Antibody mutations against a Thermotoga sigma-70 domain protein

The target is an RNA polymerase sigma-70 region 2 domain-containing protein from an unclassified Thermotoga.

Target sequence: MKSRTERNELFMKYIPLMRSTASRFWKKYKKKIMSYEDLYQTICYLFLYAYELWDPERGKFGPHLKNVLEYKLKAMMKGEKAPRSKEYPFSFLKPKYTLKEEVG

Starting antibody Fv, with heavy (HC) and light (LC) chains each numbered sequentially: VH: QVQLQQSGPELVRPGASVKISCKASGYTFTSYRMNWVKQRPGQGLEWIGWIRPDNGNTKYNEKFKGKATLTVDKSSSTAFMQLSSLTSEDSAVYFCATETTDILAYWGQGTTVTVSS VL: DIVMTQAAFSNPVTLGTSASISCRSSKSLLKDNLFYALYWYLQRPGQSPQLLIYREFIRLSGVPDRFSGSGSGTDFALRISRVEAEDVGVYYCGQALQLPYTFGTGTKLELK

Computed backbone of the complex, before any changes:
């Protein structure tokens, strides 16, 4: 059912949604965001995360992707943990808008 | 707009050292690793290492340990690479490249180092 | 170190036709069980490398859709449909799965 070929095809299909999501968050949160391209790269990563979580028997991918993007990006804007390299905190946000990593 | 502006060409003698610079603009310098890449004619691209501008921590390709030293000046948003004990094997174009999201997305224009007797 | 292998030249192509450039890694480039950490760069004569494709198949913003990446495991390809004169240059694959980051030796795209 799920395969890398299907995933990559779905990625191409949903580029318009990912671009529109990027534009909307860029417009609203530009002061917090490092760059448009960094935001878009983060959204592309979230696509891969959303596909891995997706259960086709529970719903269509489009609404699932939209929900994951909205939830995760809004959480990151509040300074919550992001799915990025642990060597850099929330790299698509400017440093003063990110939570510090826990020591340990 | 992200820009990486590198210092100009260097002509140096064997045994000397050279320090090349990479000035960053259009993004927060301290949030991304700065990478350095060597290109010799016919040899393709070799990763030298990276530096975290926020704390100065480095990782080097083992091949370049003792040859390259990476530093930053946060106040000027500038990364530096010093090459020591130069030989003809060090004649190359050197690029800085900023790493966004684990991707070397933005590259400087390159600095040509020529080691000649 | 992960060895990245490319042929030095592609078969020459006619403008408007397709080209394919291959890259092989010495080990799987799967990262986080999510994507292949495989990247494609174009270096035009006299210029710095330009990122085209990251994570095996994702185009960087501004890269034309005639560039596409594919592959799995250790075998990867960059396909260029409707080749244009501006596509001439050397194509490098690179990996960012583990340090040291490594690149292929480059494949030169030539026009007939």
């Amino acid at each position: 059912m799920k395969s890398r070929t299907e995933r990559n095809e779905l990625f191409m299909k949903y580029i318009p949604l990912m671009r529109s999501t990027a534009s909307r968050f860029w417009k609203k949160y530009k002061k917090k965001i490092m760059s448009y391209e960094d935001l878009y790269q983060t959204i592309c990563y979230l696509f891969l995360y959303a596909y891995e979580l997706w259960d086709p028997e529970r719903g269509k991918f489009g609404p699932h992707l939209k929900n994951v993007l909205e939830y995760k990006l809004k959480a990151m804007m509040k300074g919550e943990k992001a799915p990025r390299s642990k060597e850099y905190p929330f790299s698509f946000l400017k440093p003063k808008y990110t939570l510090k990593e826990e020591v340990g | 707009q992200v820009q990486l502006q590198q210092s100009g060409p260097e002509l140096v003698r064997p045994g000397a050292s050279v320090k090349i610079s990479c000035k960053a603009s259009g993004y927060t310098f301290t949030s991304y690793r700065m990478n350095w890449v060597k290109q010799r004619p016919g040899q393709g691209l070799e990763w030298i290492g990276w530096i975290r501008p926020d704390n100065g921590n480095t990782k080097y390709n083992e091949k370049f340990k003792g040859k390259a030293t990476l530093t930053v000046d946060k106040s000027s948003s500038t990364a530096f690479m010093q090459l020591s004990s130069l030989t003809s094997e060090d004649s190359a174009v050197y690029f800085c490249a900023t790493e966004t999201t684990d991707i070397l997305a933005y590259w400087g224009q390159g600095t040509t180092v020529t080691v000649s007797s | 170190d992960i060895v990245m292998t490319q042929a030095a030249f592609s078969n020459p192509v006619t403008l408007g036709t397709s080209a394919s450039i291959s890259c092989r890694s010495s080990k799987s480039l799967l990262k986080d069980n999510l994507f292949y950490a495989l990247y494609w760069y174009l270096q035009r004569p006299g210029q710095s490398p330009q990122l085209l494709i990251y994570r095996e198949f994702i185009r960087l913003s501004g890269v034309p859709d005639r560039f596409s990446g594919s592959g799995s495991g250790t075998d990867f390809a960059l396909r260029i449909s409707r080749v244009e004169a501006e596509d001439v240059g050397v194509y490098y694959c690179g990996q960012a799965l583990q340090l040291p980051y490594t690149f292929g030796t480059g494949t030169k795209l030539e026009l007939k």

All structures and binding outcomes here are computed predictions, not measurements.

1. Is LC p.Phe35Thr harmful or helpful to the complex? LC Phe35, in CDR-L1, rests against target Tyr45 and Leu48. Prediction: harmful, relative to the template (the best design so far, replaced only where stated). No reliable binding pose emerges. Threonine probably covers this hydrophobic helix surface less well than a phenyl ring.

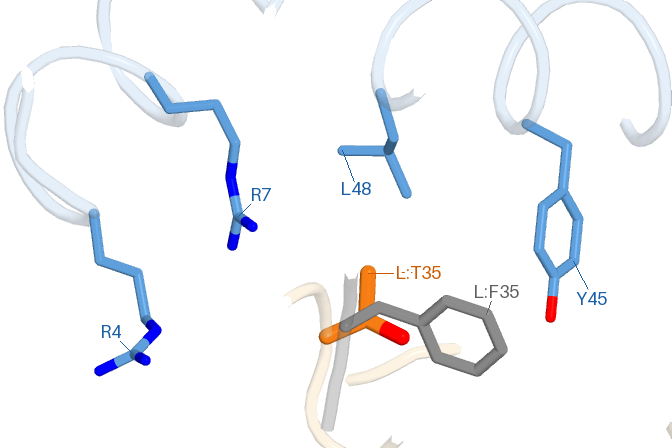
LC p.Phe35Thr beside target Tyr45 and Leu48, with the old side chain gray, the new one orange and target residues blue. These views use one predicted model apiece and draw its polar contacts as dashes; the text goes by what most predictions agree on, which may be fewer bonds.

2. How does binding shift, if at all, with LC p.Leu34Phe? This CDR-L1 leucine touches target Tyr45 and Glu52, and its backbone hydrogen-bonds to target Arg7. Prediction: it shifts downward. The model cannot place the mutant confidently; the site may suit leucine's compact, branched shape.

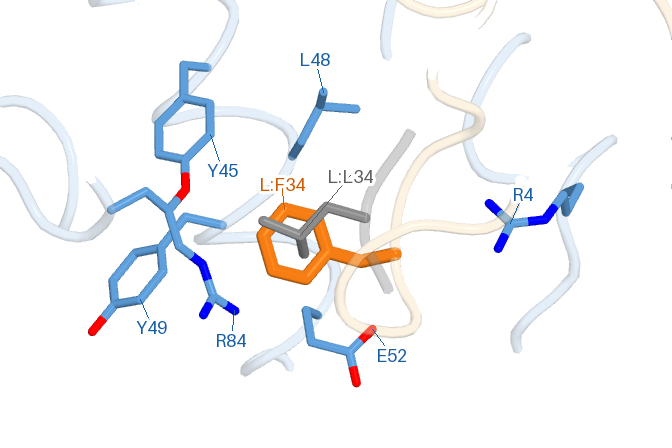
LC p.Leu34Phe near target Tyr45, Leu48 and Glu52.

3. What does HC p.Ser31Gly do to recognition of the target? HC Ser31, in CDR-H1, lies against target Met34. Prediction: recognition improves greatly, and this mutant becomes the template. The glycine only grazes target Met34 and Pro95. HC Thr28 leaves target Pro95, while LC Glu56 gains a salt bridge to target Arg7. Removing the side chain may let the whole antibody settle differently.

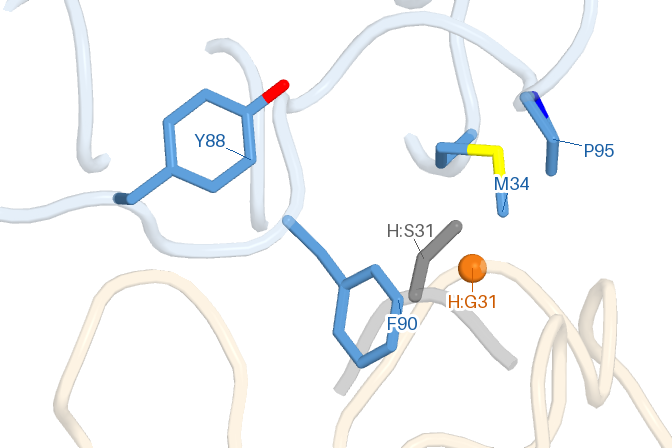
HC p.Ser31Gly near target Met34 and Pro95.

4. How does LC p.Phe57Tyr change affinity? LC Phe57, in CDR-L2, nestles against target Asn8, Phe11 and Leu48. Prediction: it probably lowers it sharply. No dependable pose is found. The only addition is a hydroxyl, which suggests a snug, largely nonpolar site.

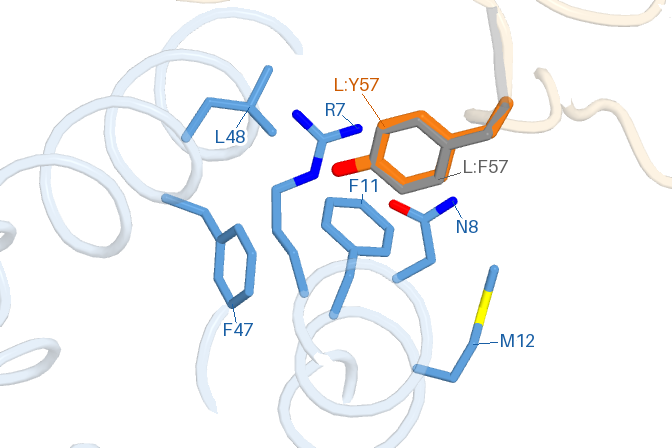
LC p.Phe57Tyr, laid onto the template's pose, near target Asn8, Phe11 and Leu48.

5. Does binding get worse or better with HC p.Pro53Gln/LC p.Phe57Leu? HC Pro53, in CDR-H2, has no stable target contact; LC Phe57 meets target Asn8, Phe11 and Leu48. Prediction: much worse, most likely. The pose is uncertain. Leucine may fill the ring's site poorly, but losing proline could also disturb CDR-H2.

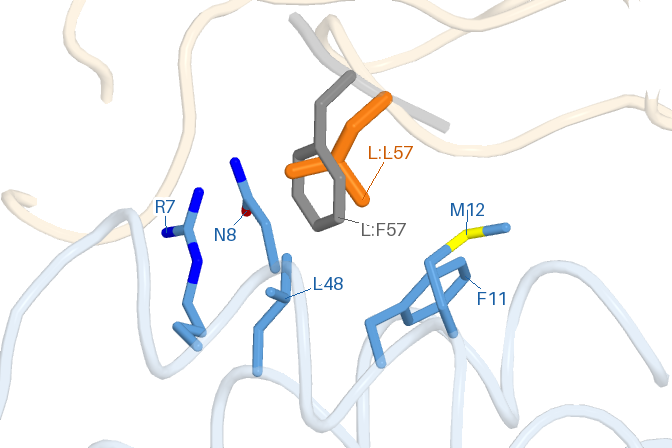
LC p.Phe57Leu near target Asn8, Phe11 and Leu48.

6. Is binding lost with LC p.Phe57Glu? This replaces the same ring beside target Asn8, Phe11 and Leu48. Prediction: yes, binding declines steeply. The model settles on no trustworthy arrangement. A carboxylate is probably costly to bury against these hydrophobic side chains.

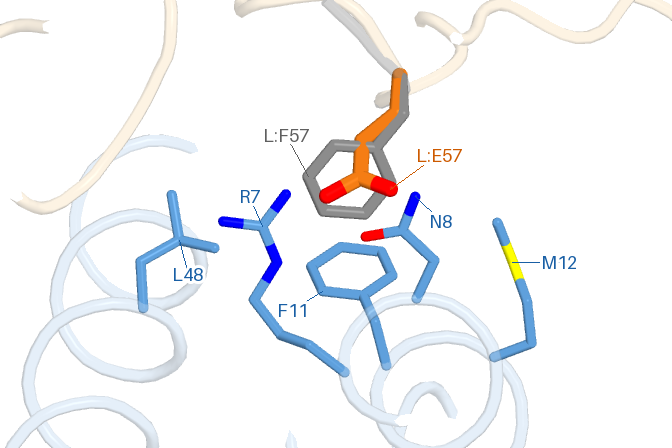
LC p.Phe57Glu, superimposed on the template's pose, near target Phe11 and Leu48.

7. Does HC p.Tyr32Trp/LC p.Phe35Glu harm or help the complex? HC Tyr32, in CDR-H1, touches target Met34 and Asp38 and hydrogen-bonds to target Ser35; LC Phe35 covers target Tyr45 and Leu48. Prediction: it harms it. Tryptophan contacts the same residues, now hydrogen-bonding to Asp38. Glutamate keeps Tyr45 but loses Leu48, and the LC Glu56 bridge to target Arg7 disappears. Reduced hydrophobic cover is a plausible cause, though neither mutation is tested alone.

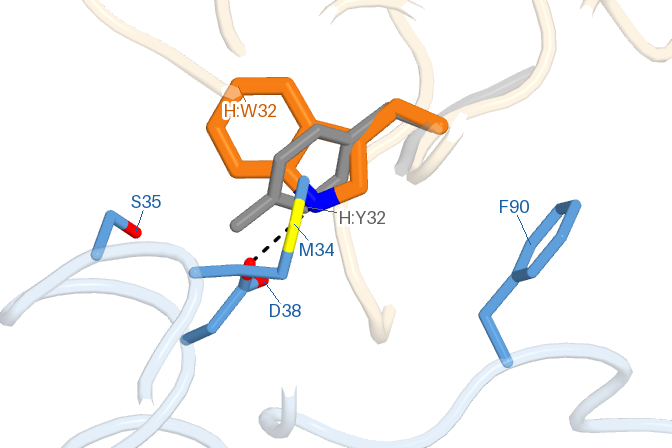
HC p.Tyr32Trp near target Met34, Ser35 and Asp38.

8. Which way, if any, does LC p.Phe35Leu shift binding? The template's ring sits on target Tyr45 and Leu48. Prediction: far downward. No convincing pose results. Leucine is also nonpolar, so the size and flat shape of phenylalanine seem to matter.

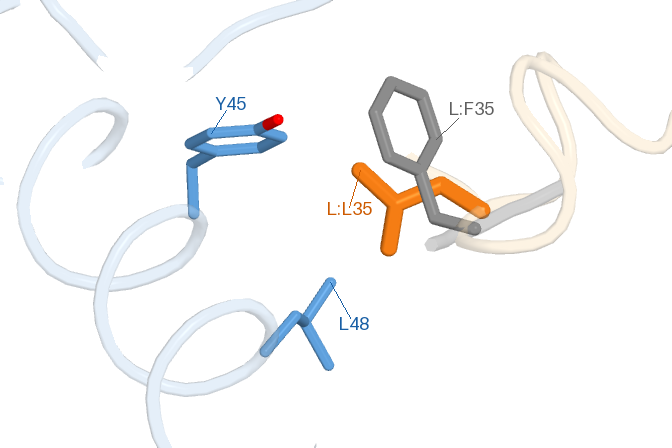
LC p.Phe35Leu beside target Tyr45 and Leu48.

9. How does LC p.Leu34Arg/p.Tyr54Trp affect recognition? LC Leu34 now touches target Tyr45, Tyr49, Glu52 and Arg84, with its backbone bonded to Arg7. LC Tyr54, in the framework, leans on target Gln41. Prediction: recognition suffers badly. The mutant's placement is unresolved. Arginine could pair with Glu52 but might be repelled by Arg84, and either larger residue could crowd the interface.

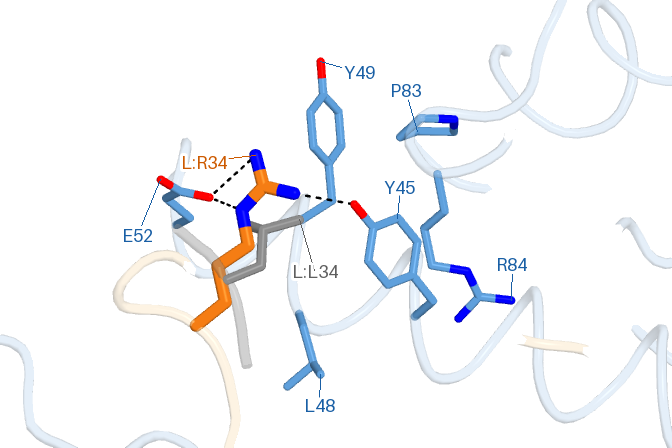
LC p.Leu34Arg near target Tyr45, Tyr49, Glu52 and Arg84.

10. What happens to affinity with HC p.Glu99Asn/LC p.Asn33Gly? HC Glu99, in CDR-H3, makes no lasting target contact; LC Asn33, in CDR-L1, brushes target Glu52 and Arg84. Prediction: it probably rises greatly, and both mutations enter the template. Their own contacts stay the same. Elsewhere, HC Arg33 gains a salt bridge to target Glu87 and LC Leu34 reaches target Leu48, while HC Thr101 loses its hydrogen bond to target Asp38. The benefit is presumably indirect, through loop shape or charge, and cannot be assigned to either mutation.

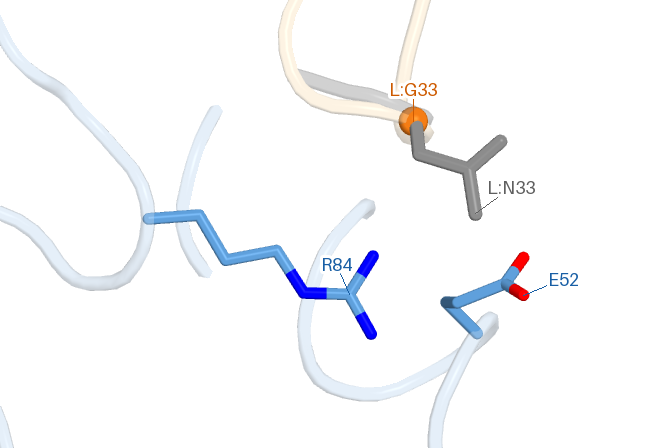
LC p.Asn33Gly near target Glu52 and Arg84.

11. Is binding worse or better with HC p.Ala105Tyr/LC p.Leu60Ala? HC Ala105, in CDR-H3, has no steady target partner; LC Leu60, in CDR-L2, skims target Gln41. Prediction: better, most likely, and the template takes both. Tyrosine reaches target Glu37, while the new alanine makes no stable contact. HC Thr101 now packs against and hydrogen-bonds to target Gln41, and LC Ile58 gains target Cys44, although LC Ser61 loses its bond to target Arg19. Together the mutations may seat the loops more closely on this helix.

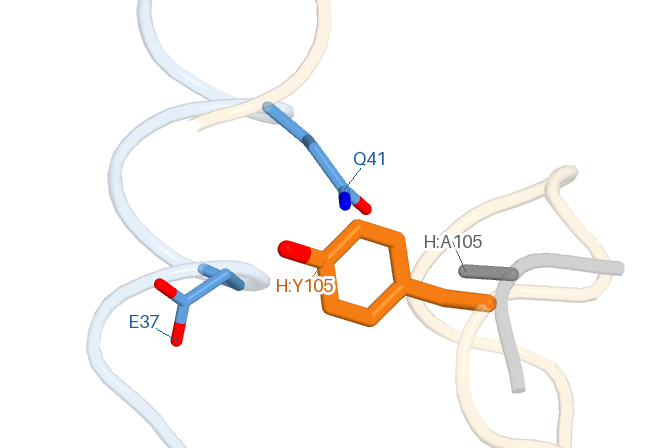
HC p.Ala105Tyr near target Glu37 and Gln41.

12. Is binding lost with HC p.Tyr105Ser/LC p.Phe35Trp? HC Tyr105 rests on target Glu37, and LC Phe35 on target Tyr45 and Leu48. Prediction: yes, it falls markedly. Serine hydrogen-bonds to target Gln41 instead, and tryptophan keeps the phenylalanine's partners. However, HC Arg52 and LC Asp32 lose their hydrogen bonds to target Tyr88 and Tyr45 respectively, and LC Leu34 leaves target Leu48. The larger ring may displace its neighbours, or the tyrosine's packing may be missed.

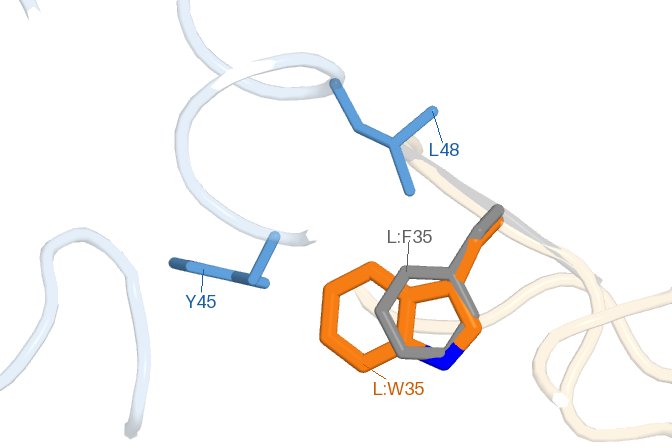
LC p.Phe35Trp beside target Tyr45 and Leu48.

13. Is HC p.Thr101Phe/p.Ile103Asp harmful or helpful? Both CDR-H3 residues touch target Gln41; HC Thr101 also hydrogen-bonds to it and contacts target Phe90. Prediction: harmful. Phenylalanine meets target Thr42, Tyr45 and Phe90, and aspartate hydrogen-bonds to Gln41, while HC Arg52 loses its bond to target Tyr88. The new contacts apparently do not make up for the lost packing around Gln41.

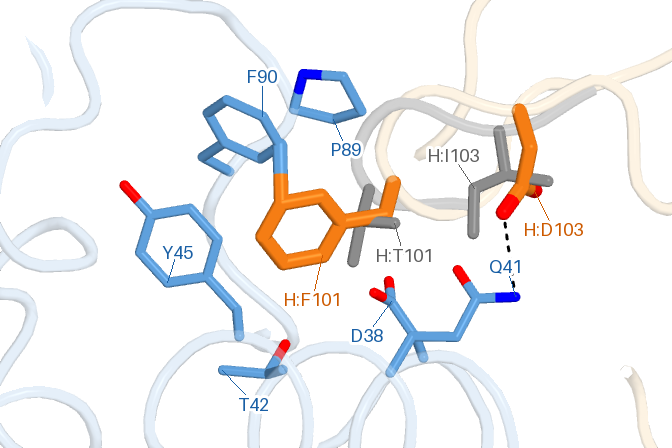
HC p.Thr101Phe/p.Ile103Asp near target Gln41, Thr42, Tyr45 and Phe90.

14. Does binding shift with HC p.Thr28Trp/LC p.Phe57Gln? HC Thr28, in CDR-H1, touches target Met34; LC Phe57 now contacts target Arg7, Asn8, Phe11 and Leu48. Prediction: it shifts strongly downward. No pose is well supported. Losing the phenyl ring fits the earlier results at LC 57, leaving tryptophan's contribution unknown.

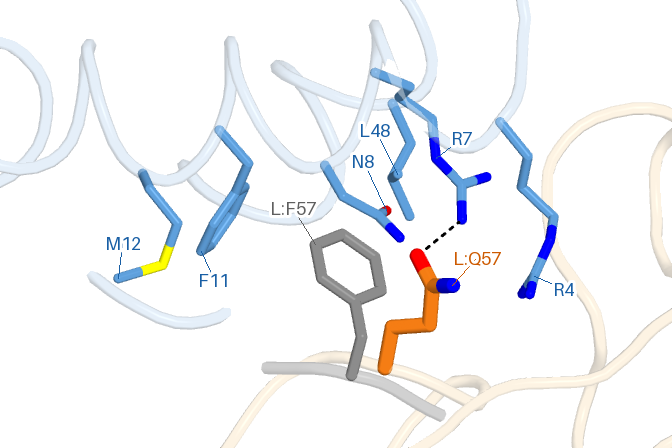
LC p.Phe57Gln near target Arg7, Asn8, Phe11 and Leu48.

15. What effect does LC p.Ile58Trp have on recognition? LC Ile58, in CDR-L2, fits against target Phe11 and Cys44. Prediction: recognition suffers severely. Tryptophan keeps both and adds target Leu48. Yet HC Arg33 loses target Glu87 and the Tyr88 backbone, and HC Thr101 loses its hydrogen bond to target Gln41. A poor fit in isoleucine's niche may pull the HC out of position.

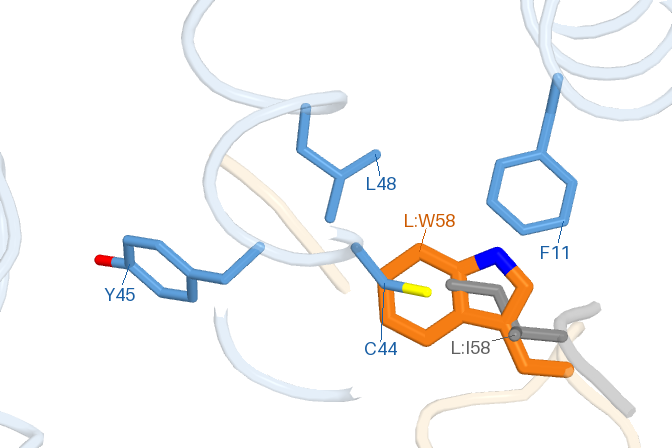
LC p.Ile58Trp near target Phe11, Cys44 and Leu48.

16. How does HC p.Asp54Ser/p.Thr100Glu change affinity? HC Asp54, in CDR-H2, has no persistent target contact. HC Thr100, in CDR-H3, touches target Asp38 and hydrogen-bonds to target Gln41. Prediction: it probably lowers it substantially. Serine bonds to target Glu102 and HC Arg52 to the target Val103 backbone, but glutamate merely grazes target Phe90 and Ser91. HC Arg33 and HC Arg52 lose their bonds to the target's Glu87–Tyr88 loop. Repulsion between the new glutamate and target Asp38 may contribute.

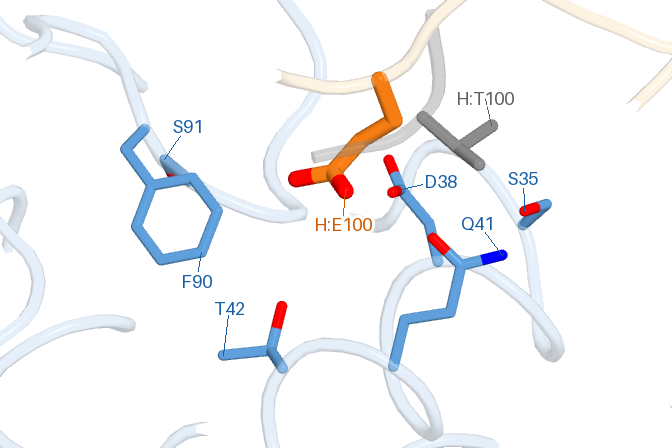
HC p.Thr100Glu near target Asp38, Gln41, Phe90 and Ser91.

17. Does LC p.Asp32Pro/p.Ile58Ser make binding worse or better? LC Asp32, in CDR-L1, hydrogen-bonds to target Tyr45 and touches target Arg84; LC Ile58 meets target Phe11 and Cys44. Prediction: far worse, most likely. The model offers no reliable complex. Proline cannot make that side-chain bond and serine offers little hydrophobic surface, so either could be responsible.

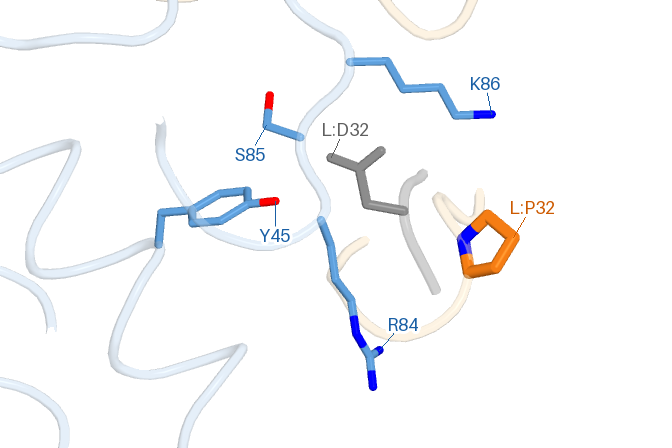
LC p.Asp32Pro, placed on the template's pose, near target Tyr45 and Arg84.

The best design carries HC p.Ser31Gly/p.Glu99Asn/p.Ala105Tyr and LC p.Asn33Gly/p.Leu60Ala. It has a confidently modelled interface and is predicted to bind far better than the start.

Final sequence: VH: QVQLQQSGPELVRPGASVKISCKASGYTFTGYRMNWVKQRPGQGLEWIGWIRPDNGNTKYNEKFKGKATLTVDKSSSTAFMQLSSLTSEDSAVYFCATNTTDILYYWGQGTTVTVSS VL: DIVMTQAAFSNPVTLGTSASISCRSSKSLLKDGLFYALYWYLQRPGQSPQLLIYREFIRASGVPDRFSGSGSGTDFALRISRVEAEDVGVYYCGQALQLPYTFGTGTKLELK

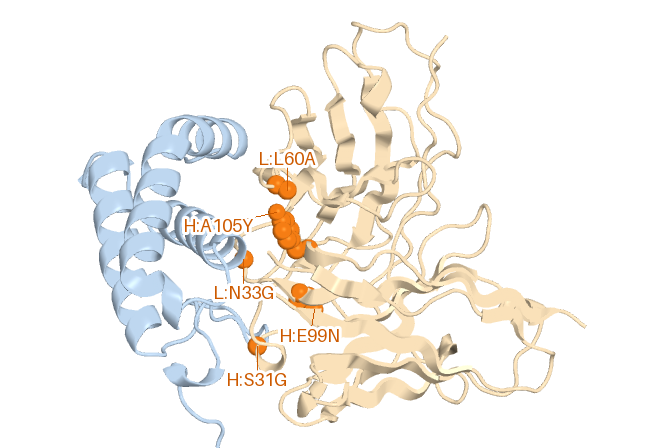
The final complex, with the target pale blue, the binder pale orange and side chains that differ from the start as orange spheres.

The predictions favor closely fitted hydrophobic LC residues on the target's helices: phenylalanine at LC 35 and leucine at LC 34 over target Tyr45 and Leu48, with phenylalanine at LC 57 and isoleucine at LC 58 against target Phe11. Every mutant altering these positions fares worse, even with conservative replacements.

The favored polar contacts come from HC Thr100 and HC Thr101 to target Gln41, HC Tyr32 to target Ser35 and Asp38, HC Arg33 and HC Arg52 to the target's Glu87–Tyr88 loop, LC Asp32 to target Tyr45, and LC Glu56 to target Arg7.

Predicted gains come at positions with little contact. Glycine at HC 31 helps alone; HC Asn99 with LC Gly33, and HC Tyr105 with LC Ala60, are supported only as pairs. The models argue against adding charge or bulk to the hydrophobic LC contacts, shrinking them, or trading established polar bonds for extra packing.